Client: A tyrosine on one of the target's loops stands out at this site. The target is an archaeal ribonuclease HI family protein, and the binder is a 79-residue minibinder.

The target sequence is MLKISTDGASRGNPGAAACSYIIKDENGTLIESYVEFLGETTNNVAEYTAIIRALTKAHLYSDPYLTIYSDSQLAIRQITGLYKIHKPHLQNLYTEVKKLSAQYQHVSWEHVPRTNPDIALCDRLCNEELDRHRI

The starting binder is NLRLIKIIKLYKKAKKIYEKAEKLLKEIGEFLNEVAKDKKPSPEGVRKFAKRIVGLEEKLDIVYSELEHELEEFVKENQ

The predicted pose of the binder on its target:
Amino acid sequence: MLKISTDGASRGNPGAAACSYIIKDENGTLIESYVEFLGETTNNVAEYTAIIRALTKAHLYSDPYLTIYSDSQLAIRQITGLYKIHKPHLQNLYTEVKKLSAQYQHVSWEHVPRTNPDIALCDRLCNEELDRHRI
Amino acid sequence: NLRLIKIIKLYKKAKKIYEKAEKLLKEIGEFLNEVAKDKKPSPEGVRKFAKRIVGLEEKLDIVYSELEHELEEFVKENQ
Repeated sequence: MLKISTDGASRGNPGAAACSYIIKDENGTLIESYVEFLGETTNNVAEYTAIIRALTKAHLYSDPYLTIYSDSQLAIRQITGLYKIHKPHLQNLYTEVKKLSAQYQHVSWEHVPRTNPDIALCDRLCNEELDRHRI
Repeated sequence: NLRLIKIIKLYKKAKKIYEKAEKLLKEIGEFLNEVAKDKKPSPEGVRKFAKRIVGLEEKLDIVYSELEHELEEFVKENQ
């Protein structure tokens, strides 16, 4: 089972944004970290993009079981079906998440607080990437 | 009832977002009045208004998603 923490950050909303994820094995050993500058977008798009990038990359490790952690209550509740999705651009991102998730036998979705150490690491990576772009 | 308390908190949060939107519309109106007199609109100023509109819309979407869920659960509990 892979444990994946994701984060999207923006400076302004909308504003210059970045996404990040970290992949750990079942024992908590760091396998990979990733950060990407997204240009100008909203925080919600950045959060979804982090999840999409993580789902895409995790397939390379051939583990059928994922747990994805995010501090975005909106994204997690939309993905798990608790919240309806009314915005077309978020519906498109949701559809991509579901398509990518179907490649695994099971994906668990967990909302965690911003104080979670792995989320905090993702946030730090995002902020460093934004600083690199003079933002 | 804890659900009703949560609904009231969400309503108040939405009300605050609408107050900010009303202030933004007022500021846009004042900006347009100055443009009509001077003909030199600031592209940077226009971009800042557009960003504030999108930001308020995103905040409202979050609150409405939560409120929609809580109201639906409240109805189920009172049937």

How do they meet?

Consultant: Every structure and binding effect here is a computational prediction, and none is an experimental measurement. The binder's second helix runs from the target's P14 and E40, past N44, to the loop bearing that tyrosine, Y83, along with K84, H86 and K87. Each design is built on the best so far, the incumbent, and compared with it.

Client: What does E72L do in the binder?

Consultant: Predicted binding is weaker. E72 forms a salt bridge with the target's K84, which leucine cannot make. The new complex can't be modelled reliably, so that loss is only the likely cause.

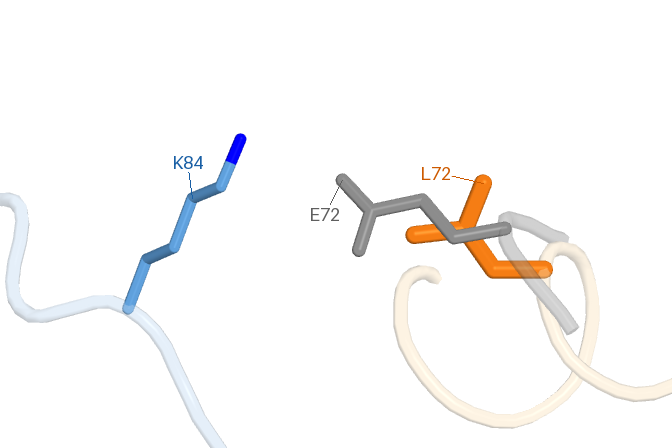
E72L is shown near K84, with the old side chain gray, the new one orange and target residues blue. Throughout, dashed lines are the polar contacts of just the one model drawn; a bond that most other predictions lack is treated as absent in the text.

Client: And I62V?

Consultant: It is predicted to be neutral, so the starting design stays. Isoleucine and valine both just graze the target's N44 and L74, and one carbon fewer seems to matter little.

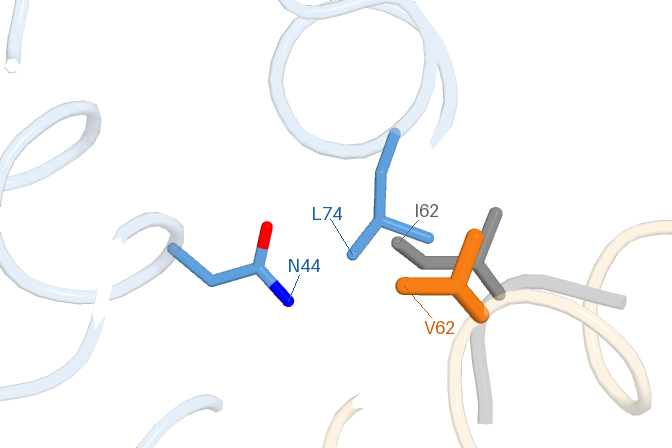
I62V is shown with the target's N44 and L74.

Client: What about E66F?

Consultant: The modelled interaction gets stronger, and this becomes the incumbent. Glutamate hydrogen-bonds to the target's Q73 and rests against Y83, whereas phenylalanine only brushes Q73, R77 and Y83. Elsewhere, the binder's Y64 settles against the target's H86, and its K6 is no longer close to the like-charged R77. Those indirect changes may contribute, since the ring's own contacts explain little.

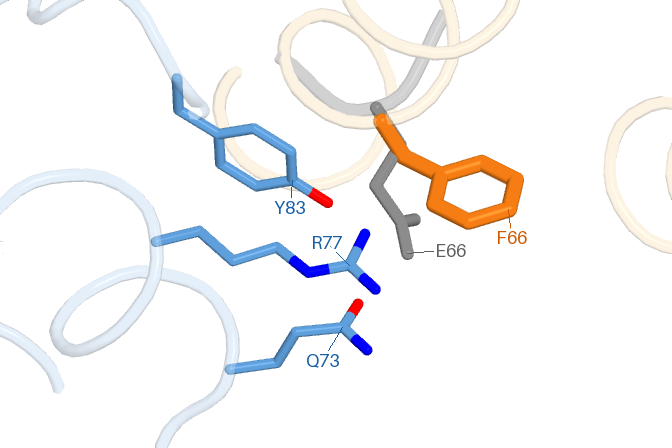
E66F is shown with the target's Q73, R77 and Y83.

Client: How does S65G fare?

Consultant: Computed binding goes down sharply. Serine lies against the target's Y83, and with glycine the binder has no dependable placement. Removing the side chain probably costs that contact and loosens the helix.

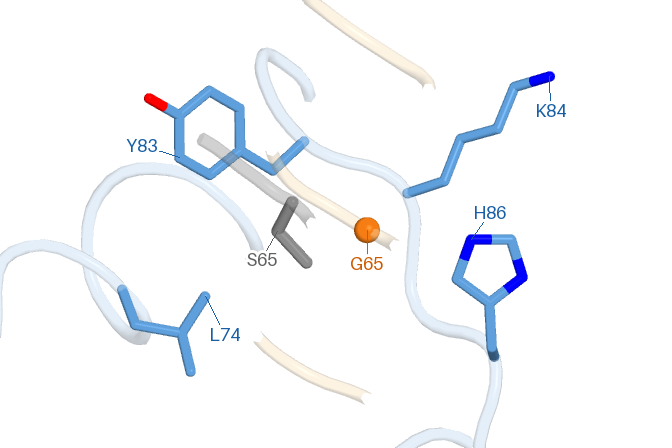
S65G is shown with the target's L74, Y83, K84 and H86.

Client: Suppose we take V54A/Y64F/F66E together?

Consultant: The combination is predicted to be deleterious. It shrinks the valine touching the target's P14, strips the hydroxyl from the tyrosine on H86, and restores glutamate near Y83. The resulting pose is uncertain, and no single swap can be blamed.

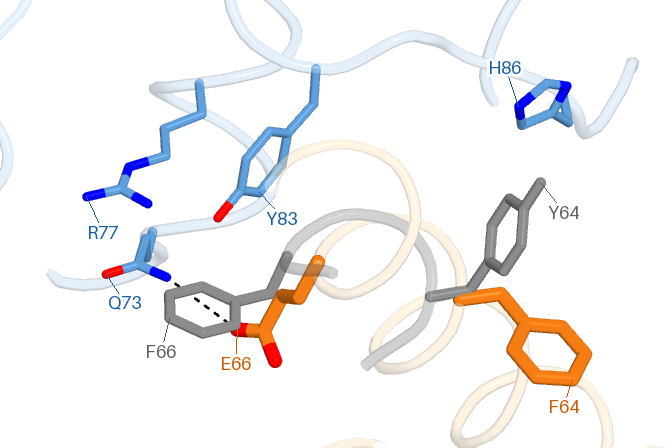
F66E and Y64F are shown with the target's Q73, R77, Y83 and H86.

Client: What happens with E58D?

Consultant: Predicted binding is stronger, and D58 is carried forward. Both acids hydrogen-bond to the target's N13, T42 and N44. Aspartate also nestles against N13, the binder's backbone here bonds to N44, and its I62 now presses on N44 and L74. The shorter side chain may let the helix sit closer while keeping a carboxylate among these polar groups.

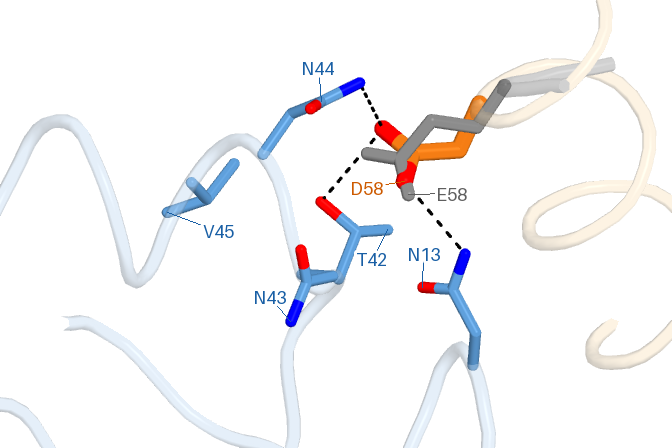
E58D is shown with the target's N13, T42, N43, N44 and V45.

Client: And D58T at that position?

Consultant: The modelled interaction gets much weaker, with no trustworthy pose. Threonine is branched and uncharged, and its lone hydroxyl probably cannot replace the carboxylate's bonds to the target's N13, T42 and N44.

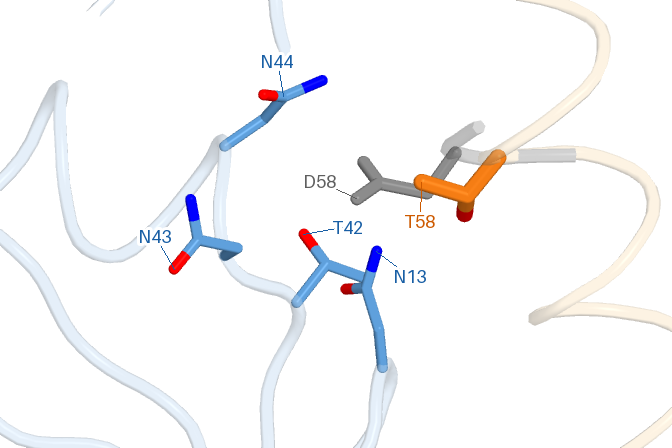
D58T is shown with the target's N13, T42, N43 and N44.

Client: What about D58N?

Consultant: Computed binding again goes down steeply, and the placement is uncertain. Asparagine has nearly aspartate's shape, but trades an accepting oxygen for a donor and loses the charge. That suggests this polar patch of the target needs the carboxylate itself.

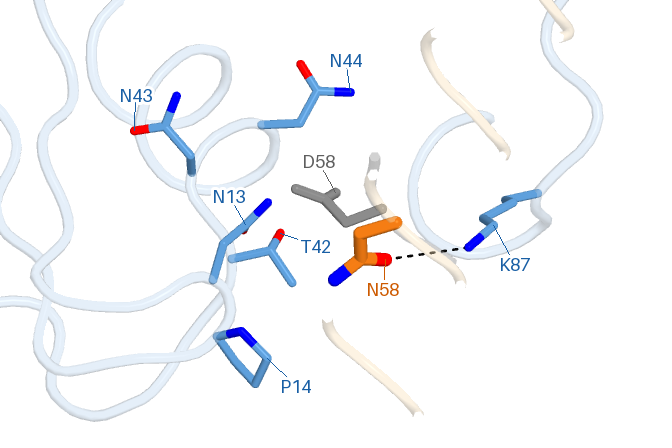
D58N is shown with the target's N13, P14, T42, N43, N44 and K87.

Client: How does E57W compare?

Consultant: Predicted binding is weaker. The incumbent's E57 hardly reaches the target's K87, while tryptophan lies against both K87 and H89. However, the binder's D58 loses its packing against N13. The bulky ring may disturb the fit, and it also removes a negative charge near a lysine.

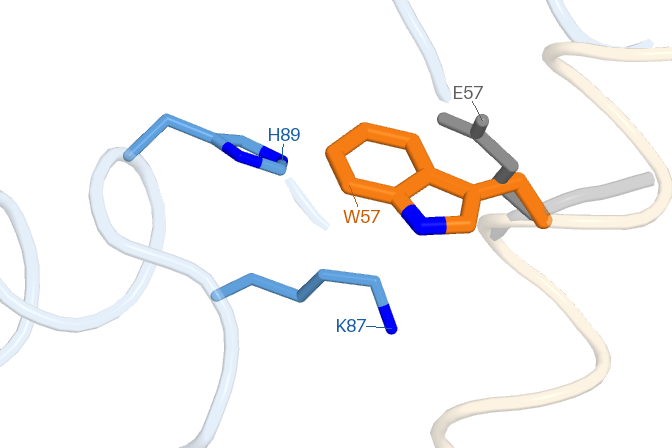
E57W is shown with the target's K87 and H89.

Client: What does K51R do?

Consultant: Computed binding stays about level, so the incumbent stands. Arginine keeps lysine's salt bridge to the target's E40, though not its packing against P14 and E40. Either positive side chain seems to serve.

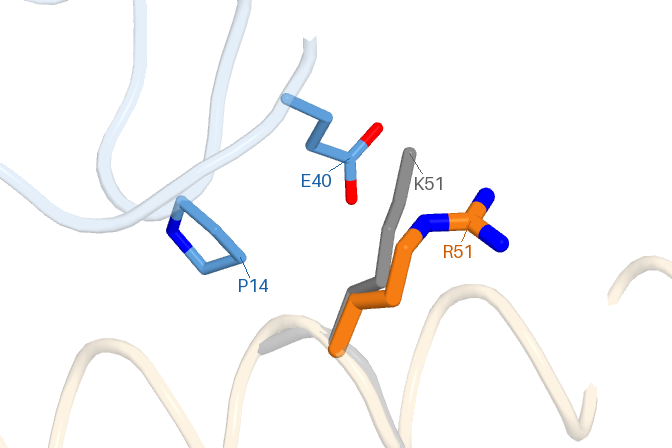
K51R is shown with the target's P14 and E40.

Client: And K51R/V54I/S65T?

Consultant: This set is predicted to be beneficial, and all three swaps join the incumbent. R51 pairs with the target's E40 and touches P14, I54 covers P14 as valine does, and T65 reaches L74 as well as Y83. The binder's F66 now sits firmly against L74 and Y83, although D58 gives up its N13 packing, its T42 hydrogen bond and its backbone bond to N44. Better nonpolar packing may outweigh those losses, but no one swap can take the credit.

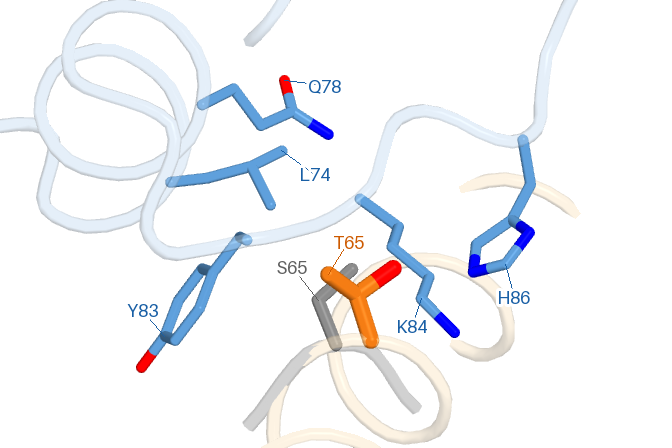
S65T is shown with the target's L74, Q78, Y83, K84 and H86.

Client: Where does I54G leave us?

Consultant: The modelled interaction gets far weaker, and no reliable arrangement emerges. Isoleucine offers a nonpolar surface to the ring of the target's P14. Glycine offers almost none and may also destabilize the helix.

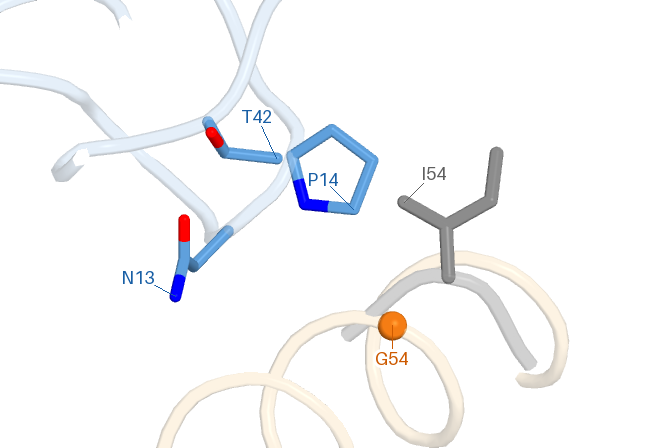
I54G is shown with the target's N13, P14 and T42.

Client: What about F66E alone?

Consultant: Computed binding goes down. Phenylalanine lies against the target's Q73, L74 and Y83. Glutamate hydrogen-bonds to Q73 and still touches Y83, but misses L74, and the binder's Y64 comes off H86. The ring's broad surface appears to be worth more than that bond.

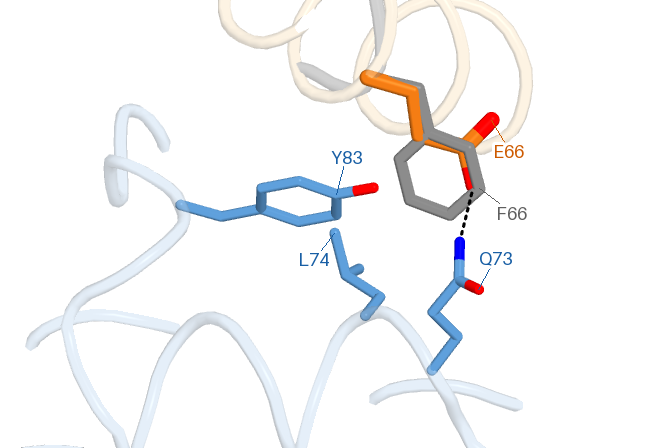
F66E is shown with the target's Q73, L74 and Y83.

Client: And I62T?

Consultant: Predicted binding is stronger, making this the incumbent. Isoleucine here only skims the target's N44 and L74, while threonine hydrogen-bonds to N44. Valine, similar in size to threonine, is predicted to be neutral in an earlier design, so the hydroxyl is the likely reason.

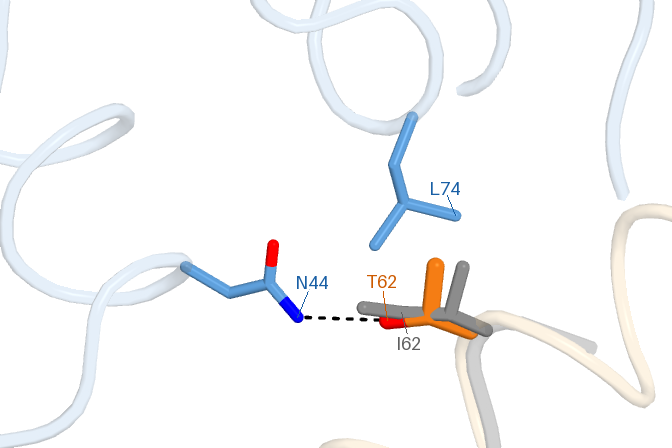
I62T is shown with the target's N44 and L74.

Client: How does K59L turn out?

Consultant: It is predicted to be strongly deleterious. Lysine and leucine both make only glancing contact with the target's N13, which explains little. Farther along, the binder's H69 gains a hydrogen bond to the backbone of the target's L82, but F66 loses its packing against Q73, L74 and Y83. The helix may be shifting.

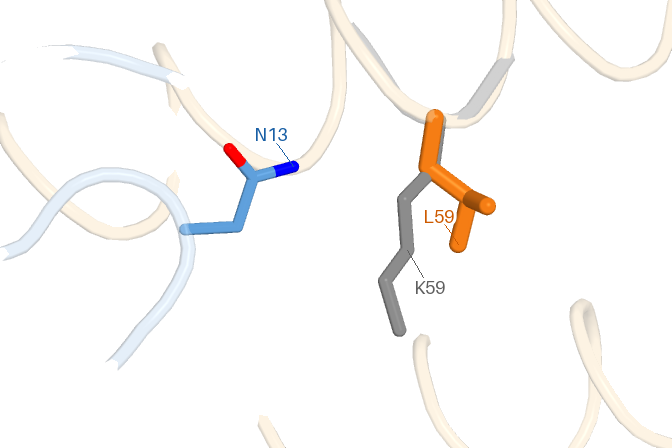
K59L is shown with the target's N13.

Client: What does D58E do in this background?

Consultant: Computed binding goes down a long way. Glutamate keeps the hydrogen bonds to the target's N13 and N44, and adds bonds to T42 and the N44 backbone, so the contacts don't account for the drop. Its extra length may hold the helix at a poorer distance, consistent with the earlier preference for aspartate.

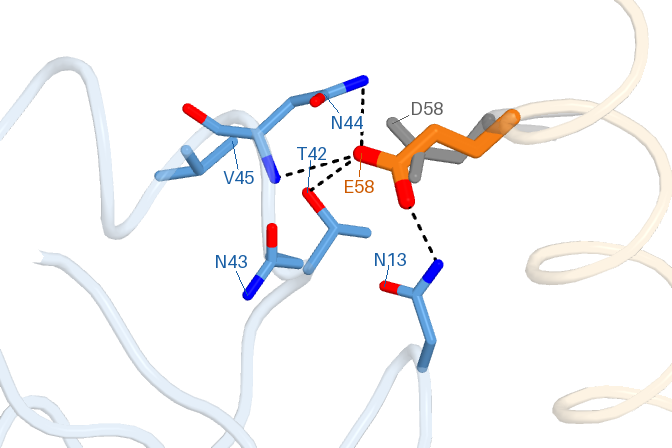
D58E is shown with the target's N13, T42, N43, N44 and V45.

Client: And F66L?

Consultant: Predicted binding is much weaker. Leucine keeps contact with the target's Y83 but loses Q73 and L74. The binder's T62 picks up L74, while Y64 slips off H86. Being nonpolar seems insufficient here without the ring's reach and flat face.

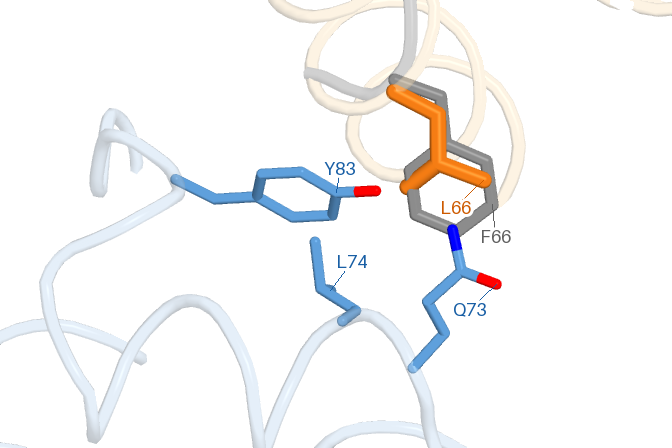
F66L is shown with the target's Q73, L74 and Y83.

Client: What about Y64F alone?

Consultant: The modelled interaction gets weaker. Tyrosine rests against the target's H86, whereas phenylalanine holds no consistent contact with the target. The hydroxyl may help position the ring, although no hydrogen bond from it is evident.

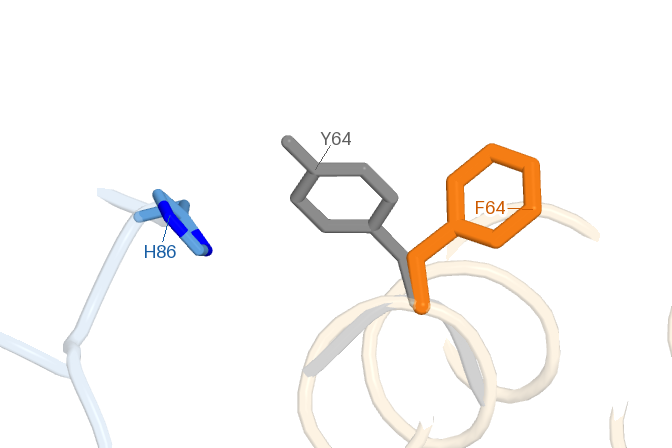
Y64F is shown with the target's H86.

Client: Which design comes out best overall?

Consultant: The one carrying K51R/V54I/E58D/I62T/S65T/E66F. Its predicted binding is far stronger than the starting design's, and its interface is modelled with confidence.

Its sequence is NLRLIKIIKLYKKAKKIYEKAEKLLKEIGEFLNEVAKDKKPSPEGVRKFARRIIGLEDKLDTVYTFLEHELEEFVKENQ

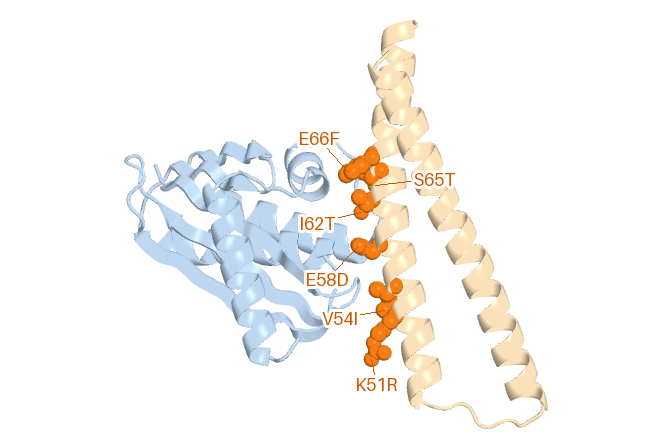
The whole final complex is shown with the target pale blue, the binder pale orange and side chains that differ from the start as orange spheres.

Client: So what does this target want from a binder?

Consultant: The predictions favor a helix that combines a precise polar fit with nonpolar packing. For the target's N13, T42 and N44, they favor aspartate at binder position 58, with a threonine hydroxyl at 62 bonding to N44. Around the target's Q73, L74 and Y83, they favor phenylalanine at 66 beside a small side chain such as threonine at 65. The binder also does well with valine or isoleucine at 54 against the target's P14, tyrosine at 64 against H86, lysine or arginine at 51 for E40, and glutamate at 72 for K84.

They disfavor glycine at 54 or 65, lengthening or neutralizing D58, tryptophan at 57, and losing the ring at 66 or the hydroxyl at 64. They also argue against replacing E72 or K59 with leucine, even though K59 scarcely meets the target.